Changes to a nanobody against a periplasmic protein from Roseimaritima

The target, a periplasmic protein from Roseimaritima: MPQLSLDECVSASLLRVCGADVVRDVRCESHEGKVTLTGSVSNREDLAMCGTVARTVPNVRSVDNQLTVADEA

The starting nanobody, numbered sequentially along its chain: QVQLQESGGGVVGPGGSLRLACAFSGRFSSFEFVAWFRQTPGEERDFVAAIIMENGTESYGDFVEGRFTITRDNAKNTVNLQMNFLKPEDTADYYCAAAASLSAKRKKMYWGQGTQVTVSS

The two are predicted to dock like this:
């Protein structure tokens, strides 16, 4: 059976739900069920959406959402 | 537009229960997930729970510790949060949020106005 790592599963879900434009600069790492999101998104709503999507992926125990909002002014 | 309205907040004693409801208006079929967040003054919004609308997958924040249950009711266009064994630290404004798209636009987060939960004593 294929063995996608947890961070690969999270990245796939982020791409599917949020879309490529939202997640272009988003990185995902995992360790022992803890997922860390780094990078940037365009606004705080996309930041919240990415964090929530990551939490819904099977086997994710916690999410450390370190995403920042890029200046959009 | 998608509009969300929370209800069910109130005041209860420690160990009590409340059931929050999030009602939707607008186009339902574009929802990816519905989530509950909570916020106390001076703090960022904390994730409470989410449900994936397509398949019903549920997720909960660590502090929930099995005390809350998120459910959906397709017939009523609602998502509910059953809150049991409430503690004073659960006191907060609770917000319903949805990731949804309208008319094939990309998904965005939409928020309700919030409902206050107070666990006194």
């Amino acid at each position: 059976m294929p063995q996608l790592s947890l961070d690969e599963c999270v990245s796939a879900s982020l791409l599917r739900v949020c879309g490529a434009d939202v997640v272009r600069d988003v990185r995902c790492e995992s360790h022992e069920g803890k997922v860390t999101l780094t990078g940037s998104v365009s606004n705080r709503e996309d930041l919240a959406m990415c964090g929530t999507v990551a939490r819904t992926v099977p086997n994710v125990r916690s999410v450390d959402n370190q995403l920042t909002v890029a200046d959009e002014a | 537009q998608v509009q969300l309205q929370e209800s069910g907040g109130g005041v209860v004693g420690p160990g009590g229960s409340l059931r929050l409801a999030c009602a939707f208006s607008g186009r339902f079929s574009s929802f990816e997930f519905v989530a509950w967040f909570r916020q106390t003054p001076g703090e960022e919004r904390d994730f409470v729970a989410a449900i994936i609308m397509e398949n019903g997958t549920e997720s909960y924040g660590d502090f929930v510790e099995g005390r809350f249950t998120i459910t959906r009711d397709n017939a009523k266009n609602t998502v509910n949060l059953q809150m049991n064994f409430l503690k004073p630290e659960d006191t907060a404004d609770y917000y319903c949020a949805a990731a949804a798209s309208l008319s094939a636009k990309r998904k965005k987060m939409y928020w309700g106005q919030g409902t206050q939960v107070t666990v006194s004593s």

All structures here are computed, so every effect on binding is a prediction rather than a measurement.

1. What does Phe33→Tyr + Ala50→Val, in CDR1 and CDR2, do to the starting nanobody? The mutant ranks lower. Phe33 originally rests against the target's helical Met49, Thr52 and Val53, while Ala50 grazes target Thr52 and Thr56. An added hydroxyl and a branched side chain may fit poorly there, but the mutant cannot be placed reliably, so its contacts are unknown.

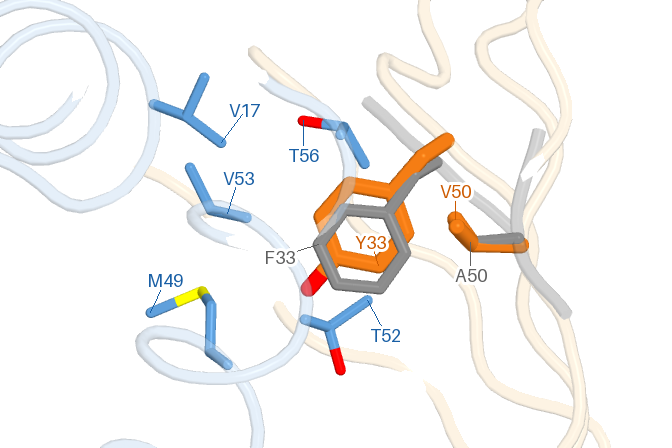
Phe33→Tyr + Ala50→Val, with old side chains in gray, new ones in orange, and target Val17, Met49, Thr52, Val53 and Thr56 in blue. Throughout, dashed lines are the polar contacts of just the one model drawn; some don't hold up in repeat predictions, and the text doesn't count them.

2. How does Lys108→Arg + Met109→Phe, in CDR3, compare with the start? It is disfavored by the calculation. Neither side chain at 108 holds a lasting contact. At 109, the ring keeps methionine's contact with target Met49 but exchanges Glu45 for Ala48.

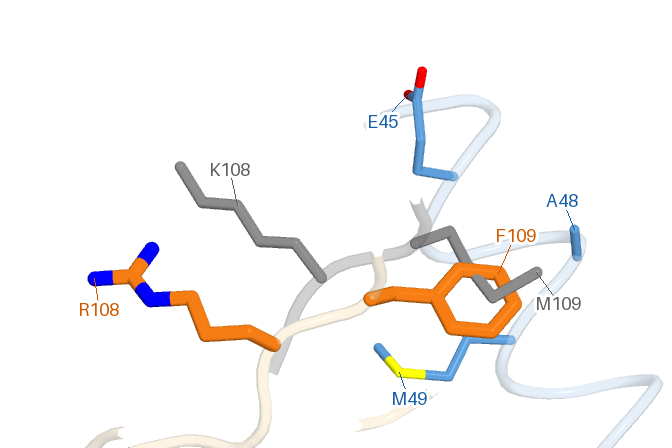
Lys108→Arg + Met109→Phe beside target Glu45, Ala48 and Met49.

3. What about Met109→Phe alone? This change is predicted to weaken binding. The ring meets target Met49 but loses Glu45, suggesting that flexible methionine follows the helix surface better in this version of the nanobody.

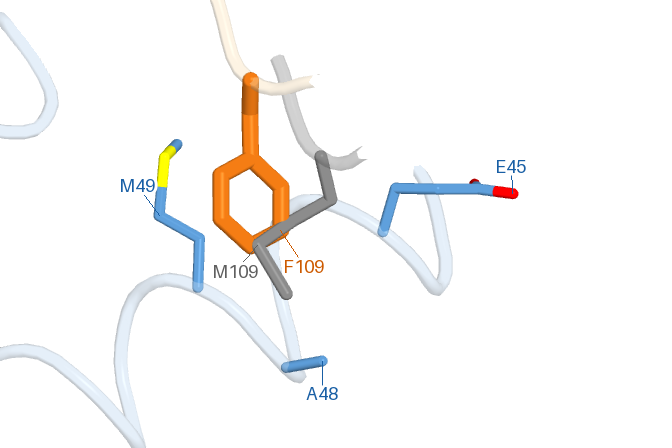
Met109→Phe with target Glu45, Ala48 and Met49.

4. How does Arg106→Ile, also in CDR3, fare? The mutant is expected to be a weaker binder, leaving the start as the running best. Arginine lies against target Val22 and forms a salt bridge with Asp46, whereas the shorter, uncharged isoleucine finds no steady partner. The salt bridge from binder Glu32 to target Arg16 also disappears, so lost charge pairing is a likely cause.

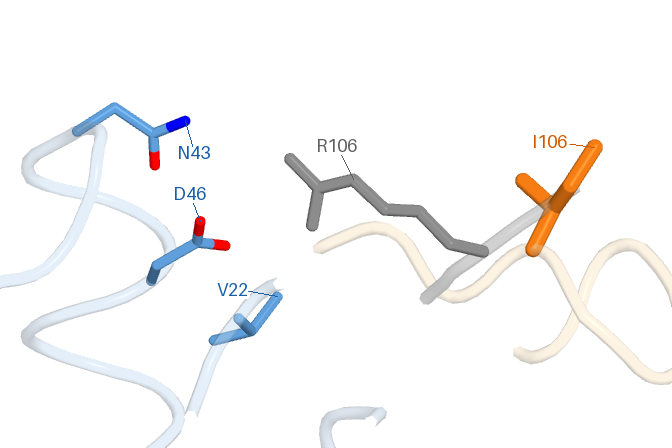
Arg106→Ile near target Val22, Asn43 and Asp46.

5. What follows from Ile52→Thr + Lys108→Arg, in CDR2 and CDR3? The pair is predicted to strengthen binding and becomes the running best. Binder position 52 touches target Thr56 before and after. Unlike the lysine, Arg108 hydrogen-bonds to the backbone of target Val17 and Cys18 and leans on Met49. Its guanidinium group suits backbone carbonyls, but it made no such bonds in mutant 2, and neither change can take sole credit.

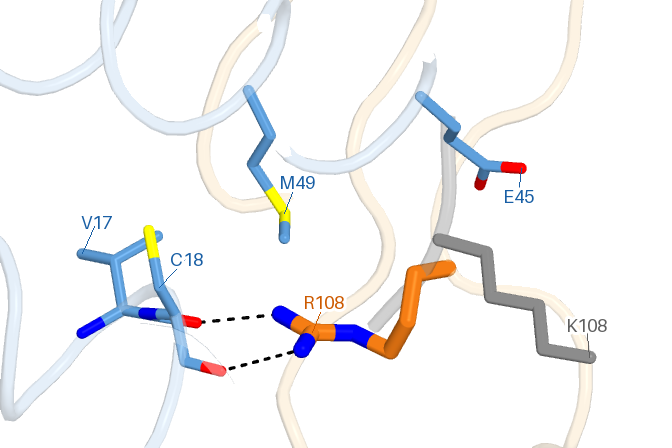
Lys108→Arg with target Val17, Cys18, Glu45 and Met49.

6. Where does Phe33→Leu + Met109→Leu stand against this running best? It ranks far lower. Leu33 keeps target Thr52 and Val53 but loses Met49, while Leu109 keeps Met49 but loses Glu45. Binder Arg108 also leaves target Met49, so thinner packing along this helix may be the cost.

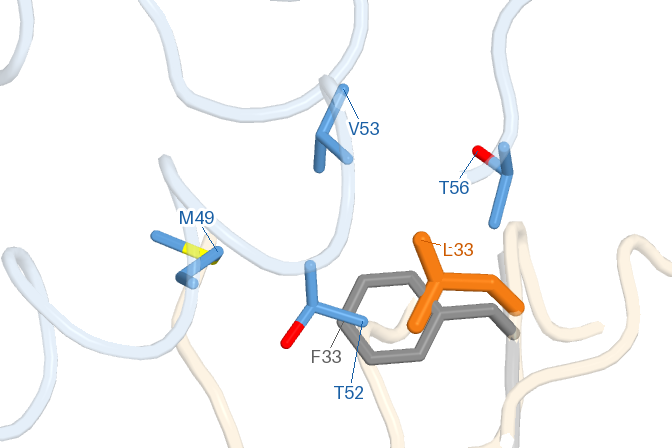
Phe33→Leu with target Met49, Thr52, Val53 and Thr56.

7. What is the effect of Ala35→Leu + Arg108→Leu? Binding is predicted to diminish sharply, and no dependable pose emerges. Ala35, in CDR1, only brushes target Thr52 and may have little room to grow. A leucine side chain at 108 cannot supply arginine's hydrogen bonds to target Val17 and Cys18. Either change could be responsible.

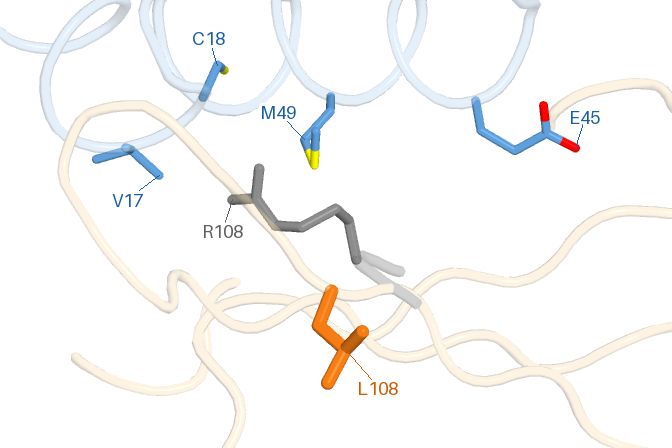
Arg108→Leu shown with target Val17, Cys18, Glu45 and Met49.

8. And Ala35→Leu + Met109→Tyr? The calculation strongly disfavors this mutant. It enlarges both the alanine near target Thr52 and the methionine lying on target Glu45 and Met49, and its placement is too uncertain to assign new contacts. Sharing Leu35 with mutant 7 casts suspicion on that change without isolating it.

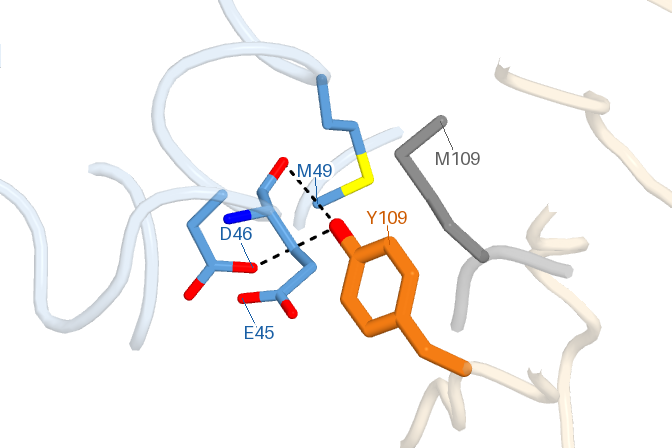
Met109→Tyr shown with target Glu45, Asp46 and Met49.

9. How does the nanobody respond to Phe33→Leu + Ala50→Asn? It is expected to be a much weaker binder. Where alanine made only glancing contact, Asn50 hydrogen-bonds to the backbone of target Thr52, and binder Lys107 reaches target Val17. However, positions 33 and 108 both lose target Met49, as in mutant 6, and the gains apparently do not compensate.

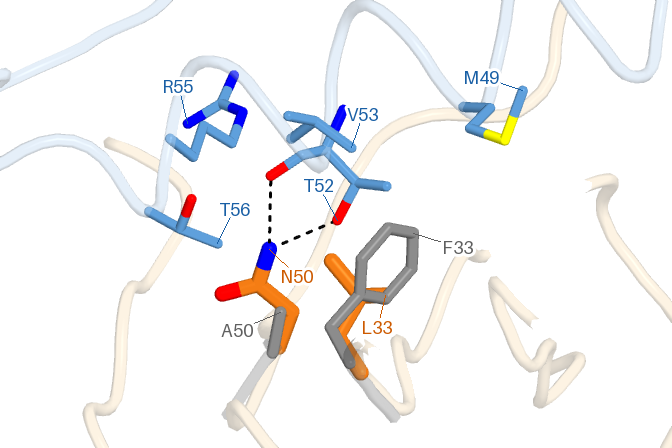
Phe33→Leu + Ala50→Asn with target Met49, Thr52, Val53, Arg55 and Thr56.

10. What happens with Phe31→Ile in CDR1? The mutant ranks higher and becomes the running best. Neither side chain steadily touches the target, so the effect is presumably indirect. Binder Lys107 now rests on target Val17, and their backbones share a hydrogen bond. Meanwhile, binder Phe47 and Arg108 lose their packing against target Thr52 and Met49, respectively.

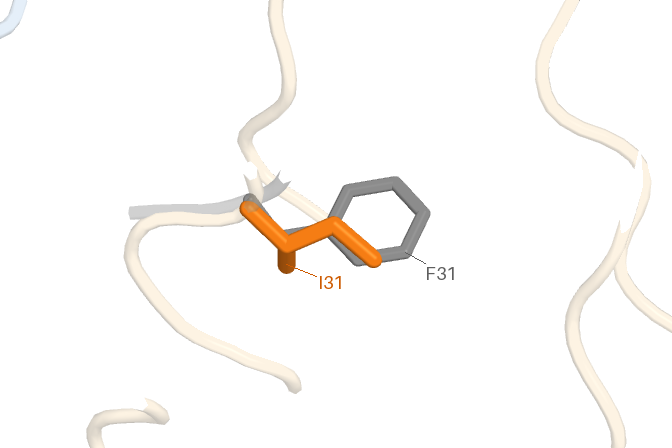
Phe31→Ile, with no target residue near enough to draw.

11. What does Ala35→Tyr do? It is predicted to weaken binding greatly. Alanine skims target Thr52, whereas tyrosine lies against target Thr56 with the nanobody docked differently. Together with both Leu35 mutants, this suggests that the original arrangement needs a small residue here.

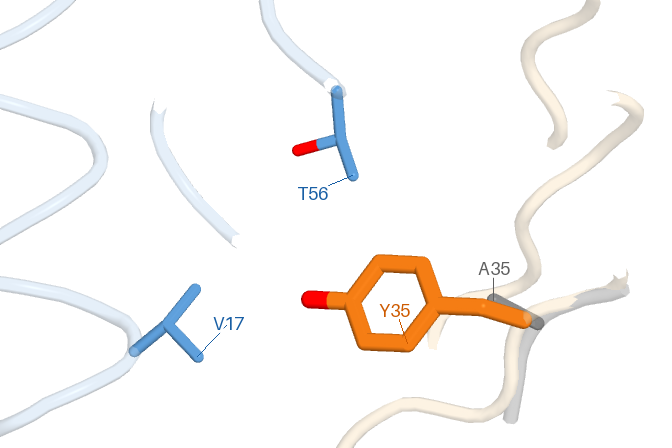
Ala35→Tyr with target Val17 and Thr56, the old binder overlaid on the new pose.

12. How does Phe33→Leu + Met109→Phe compare with the running best? The calculation favors it, and both changes carry forward. Phe33 by now contacts only target Thr52, while Leu33 reaches Val53 and Thr56 too. Phe109 gives up target Glu45, keeps Met49 and adds Cys18 and Asp46. Binder Lys107 gains target Cys18 but loses its backbone bond to Val17, and binder Trp111 leaves target Ala48. Both changes appeared in lower-ranking mutants earlier, so their value seems to depend on each other or on the changes already adopted.

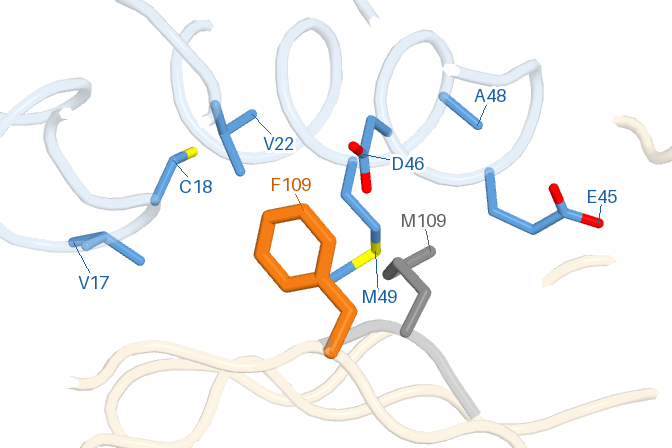
Met109→Phe among target Cys18, Val22, Glu45, Asp46 and Met49.

13. What comes of Phe109→Leu? This mutant ranks far lower. Leucine retains target Asp46 and Met49 but trades Cys18 for Val22, and binder Leu33 slips off target Thr52. Hydrophobicity alone seems insufficient, and the broad, flat ring may fill this site better.

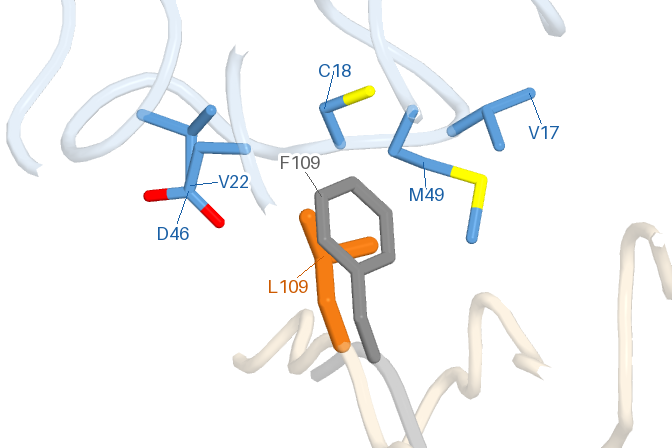
Phe109→Leu with target Val17, Cys18, Val22, Asp46 and Met49.

14. And what of Phe109→Tyr? It is predicted to diminish binding substantially. Tyrosine keeps target Asp46 and Met49 but contacts Glu45 instead of Cys18. Its hydroxyl, costly to bury without a partner, may steer the ring away from where phenylalanine sits.

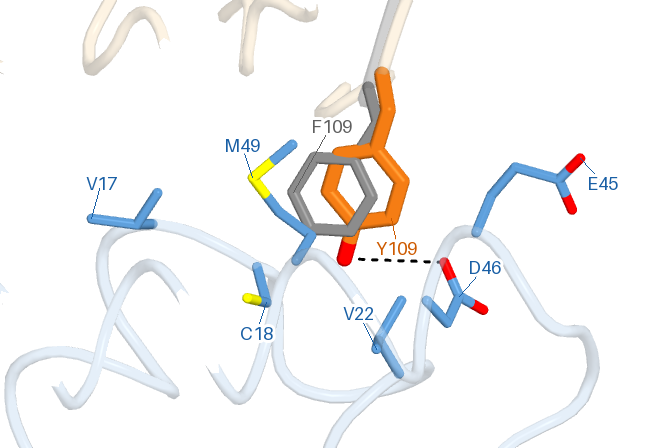
Phe109→Tyr with target Cys18, Glu45, Asp46 and Met49.

15. Where does Ser101→Arg + Lys107→Ala, in CDR3, rank? It comes out about level, and the running best stays. Unlike serine, Arg101 engages the target, hydrogen-bonding to the backbone of Arg16 and Val17. Lys107 lies along target Val17, Cys18 and Gly19, whereas Ala107 touches Cys18 and Met49 and forms a backbone hydrogen bond with Cys18. The pose shifts, bringing binder Ser59 onto target Thr56 and pairing the backbone of binder Lys105 with those of target Ala20 and Asp21. These new bonds yield no net predicted gain.

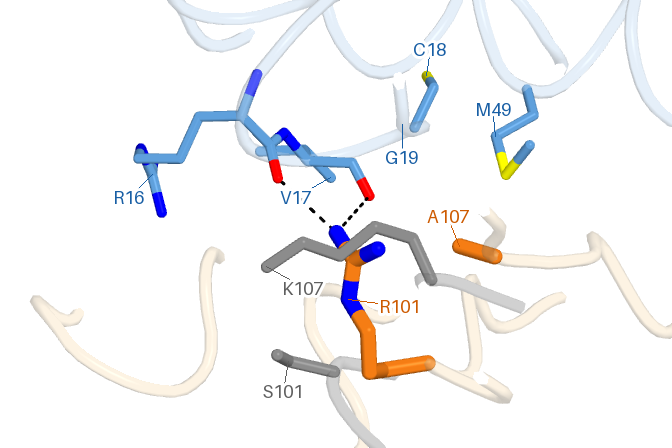
Ser101→Arg + Lys107→Ala with target Arg16, Val17, Cys18, Gly19 and Met49.

16. How does Gly56→Asp + Lys107→Ala fare? The calculation disfavors it. Binder position 56, in CDR2, has no stable contact either way. Ala107 touches target Val17 and bonds to its backbone but gives up Cys18 and Gly19, while binder Phe109 gains target Thr52. The cost could lie in reduced packing at 107 or in losing glycine's backbone freedom.

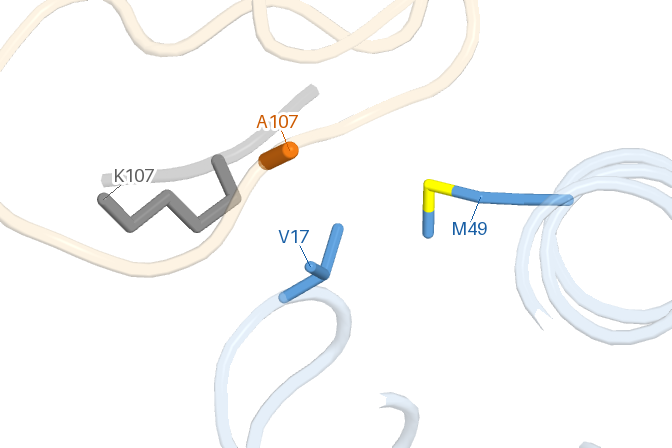
Lys107→Ala with target Val17 and Met49, the old binder overlaid on the new pose.

17. What does Ser101→Arg do by itself? The mutant is expected to be a weaker binder. Like serine, the arginine has no persistent target partner, so its bonds in mutant 15 probably depend on that shifted pose. The contacts do not explain the decline.

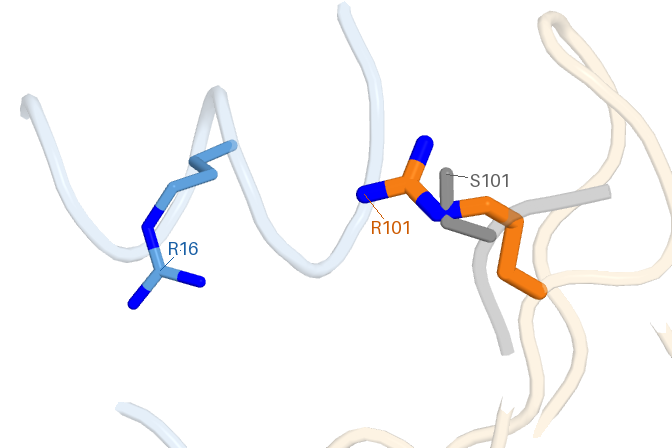
Ser101→Arg with target Arg16.

18. What about Ser101→Arg + Lys105→Ser? The pair is predicted to weaken binding. Position 101 goes from no steady contact to just grazing target Arg16, and position 105 stays unengaged. Repulsion between the arginines is possible, but so faint a contact settles little.

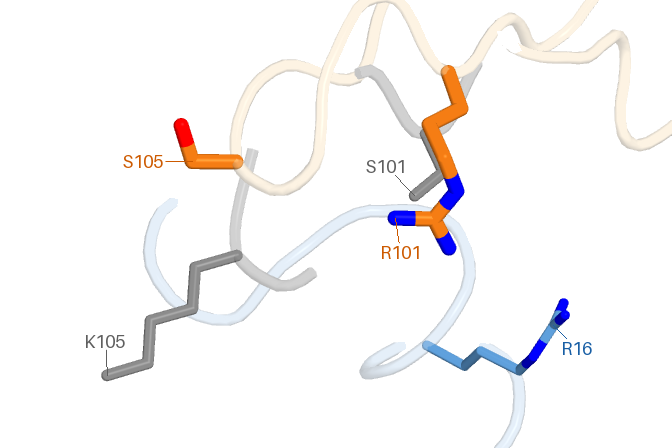
Ser101→Arg + Lys105→Ser with target Arg16.

19. How does Thr57→Ile + Ser101→Arg compare? It ranks lower. In CDR2, Thr57 rests on target Thr56, whereas isoleucine meets target Pro58 instead. Position 101 again holds no contact. Since Arg101 is disfavored alone, the effect of Ile57 remains uncertain.

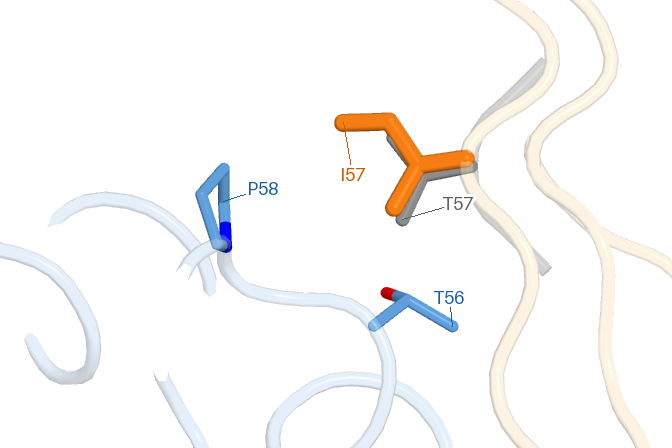
Thr57→Ile with target Thr56 and Pro58.

The best design overall is mutant 12, which carries Phe31→Ile + Phe33→Leu + Ile52→Thr + Lys108→Arg + Met109→Phe. It ranks far higher than the start, and its interface is predicted with confidence.

Its sequence is: QVQLQESGGGVVGPGGSLRLACAFSGRFSSIELVAWFRQTPGEERDFVAAITMENGTESYGDFVEGRFTITRDNAKNTVNLQMNFLKPEDTADYYCAAAASLSAKRKRFYWGQGTQVTVSS

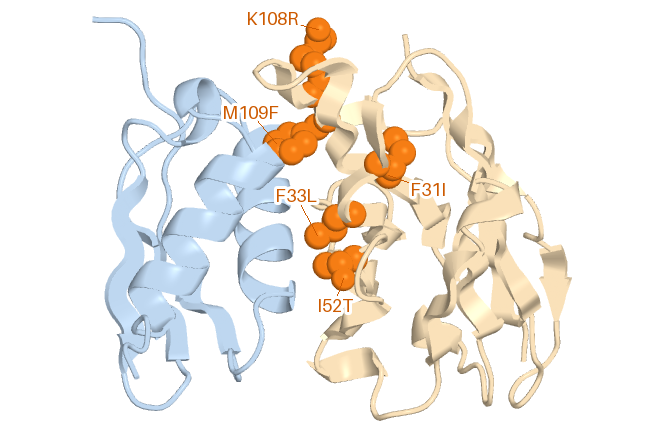
The final complex, with the target in pale blue, the binder in pale orange and side chains that differ from the start as orange spheres.

Against this target, the predictions favor covering the helical surface around Met49 while reaching across to Val17, Cys18 and Gly19. Binder Phe109 spans target Cys18, Asp46 and Met49, and in the final setting is strongly preferred to leucine or tyrosine. Binder Phe37, Ala97 and Trp111 add nonpolar packing around target Met49, and the long Lys107 lines the target from Val17 to Gly19.

Farther along the helix, the binder's hydrophobic Leu33 and Phe47 and its small, polar Thr52, Thr57 and Ser59 cover the patch formed by target Thr52, Val53, Arg55 and Thr56. Acidic side chains at binder positions 32 and 44 pair with target Arg16 and Arg44, respectively. Binder Ile31 and Arg108 belong to the favored combination, although neither is a steady contact in the final model.

The predictions argue against bulk at binder position 35, arginine at 101 on its own, and giving up a salt bridge for a hydrophobic residue, as at 106 in the starting design. They also suggest judging positions 33 and 109 together, since the same side chains fare differently in different surroundings.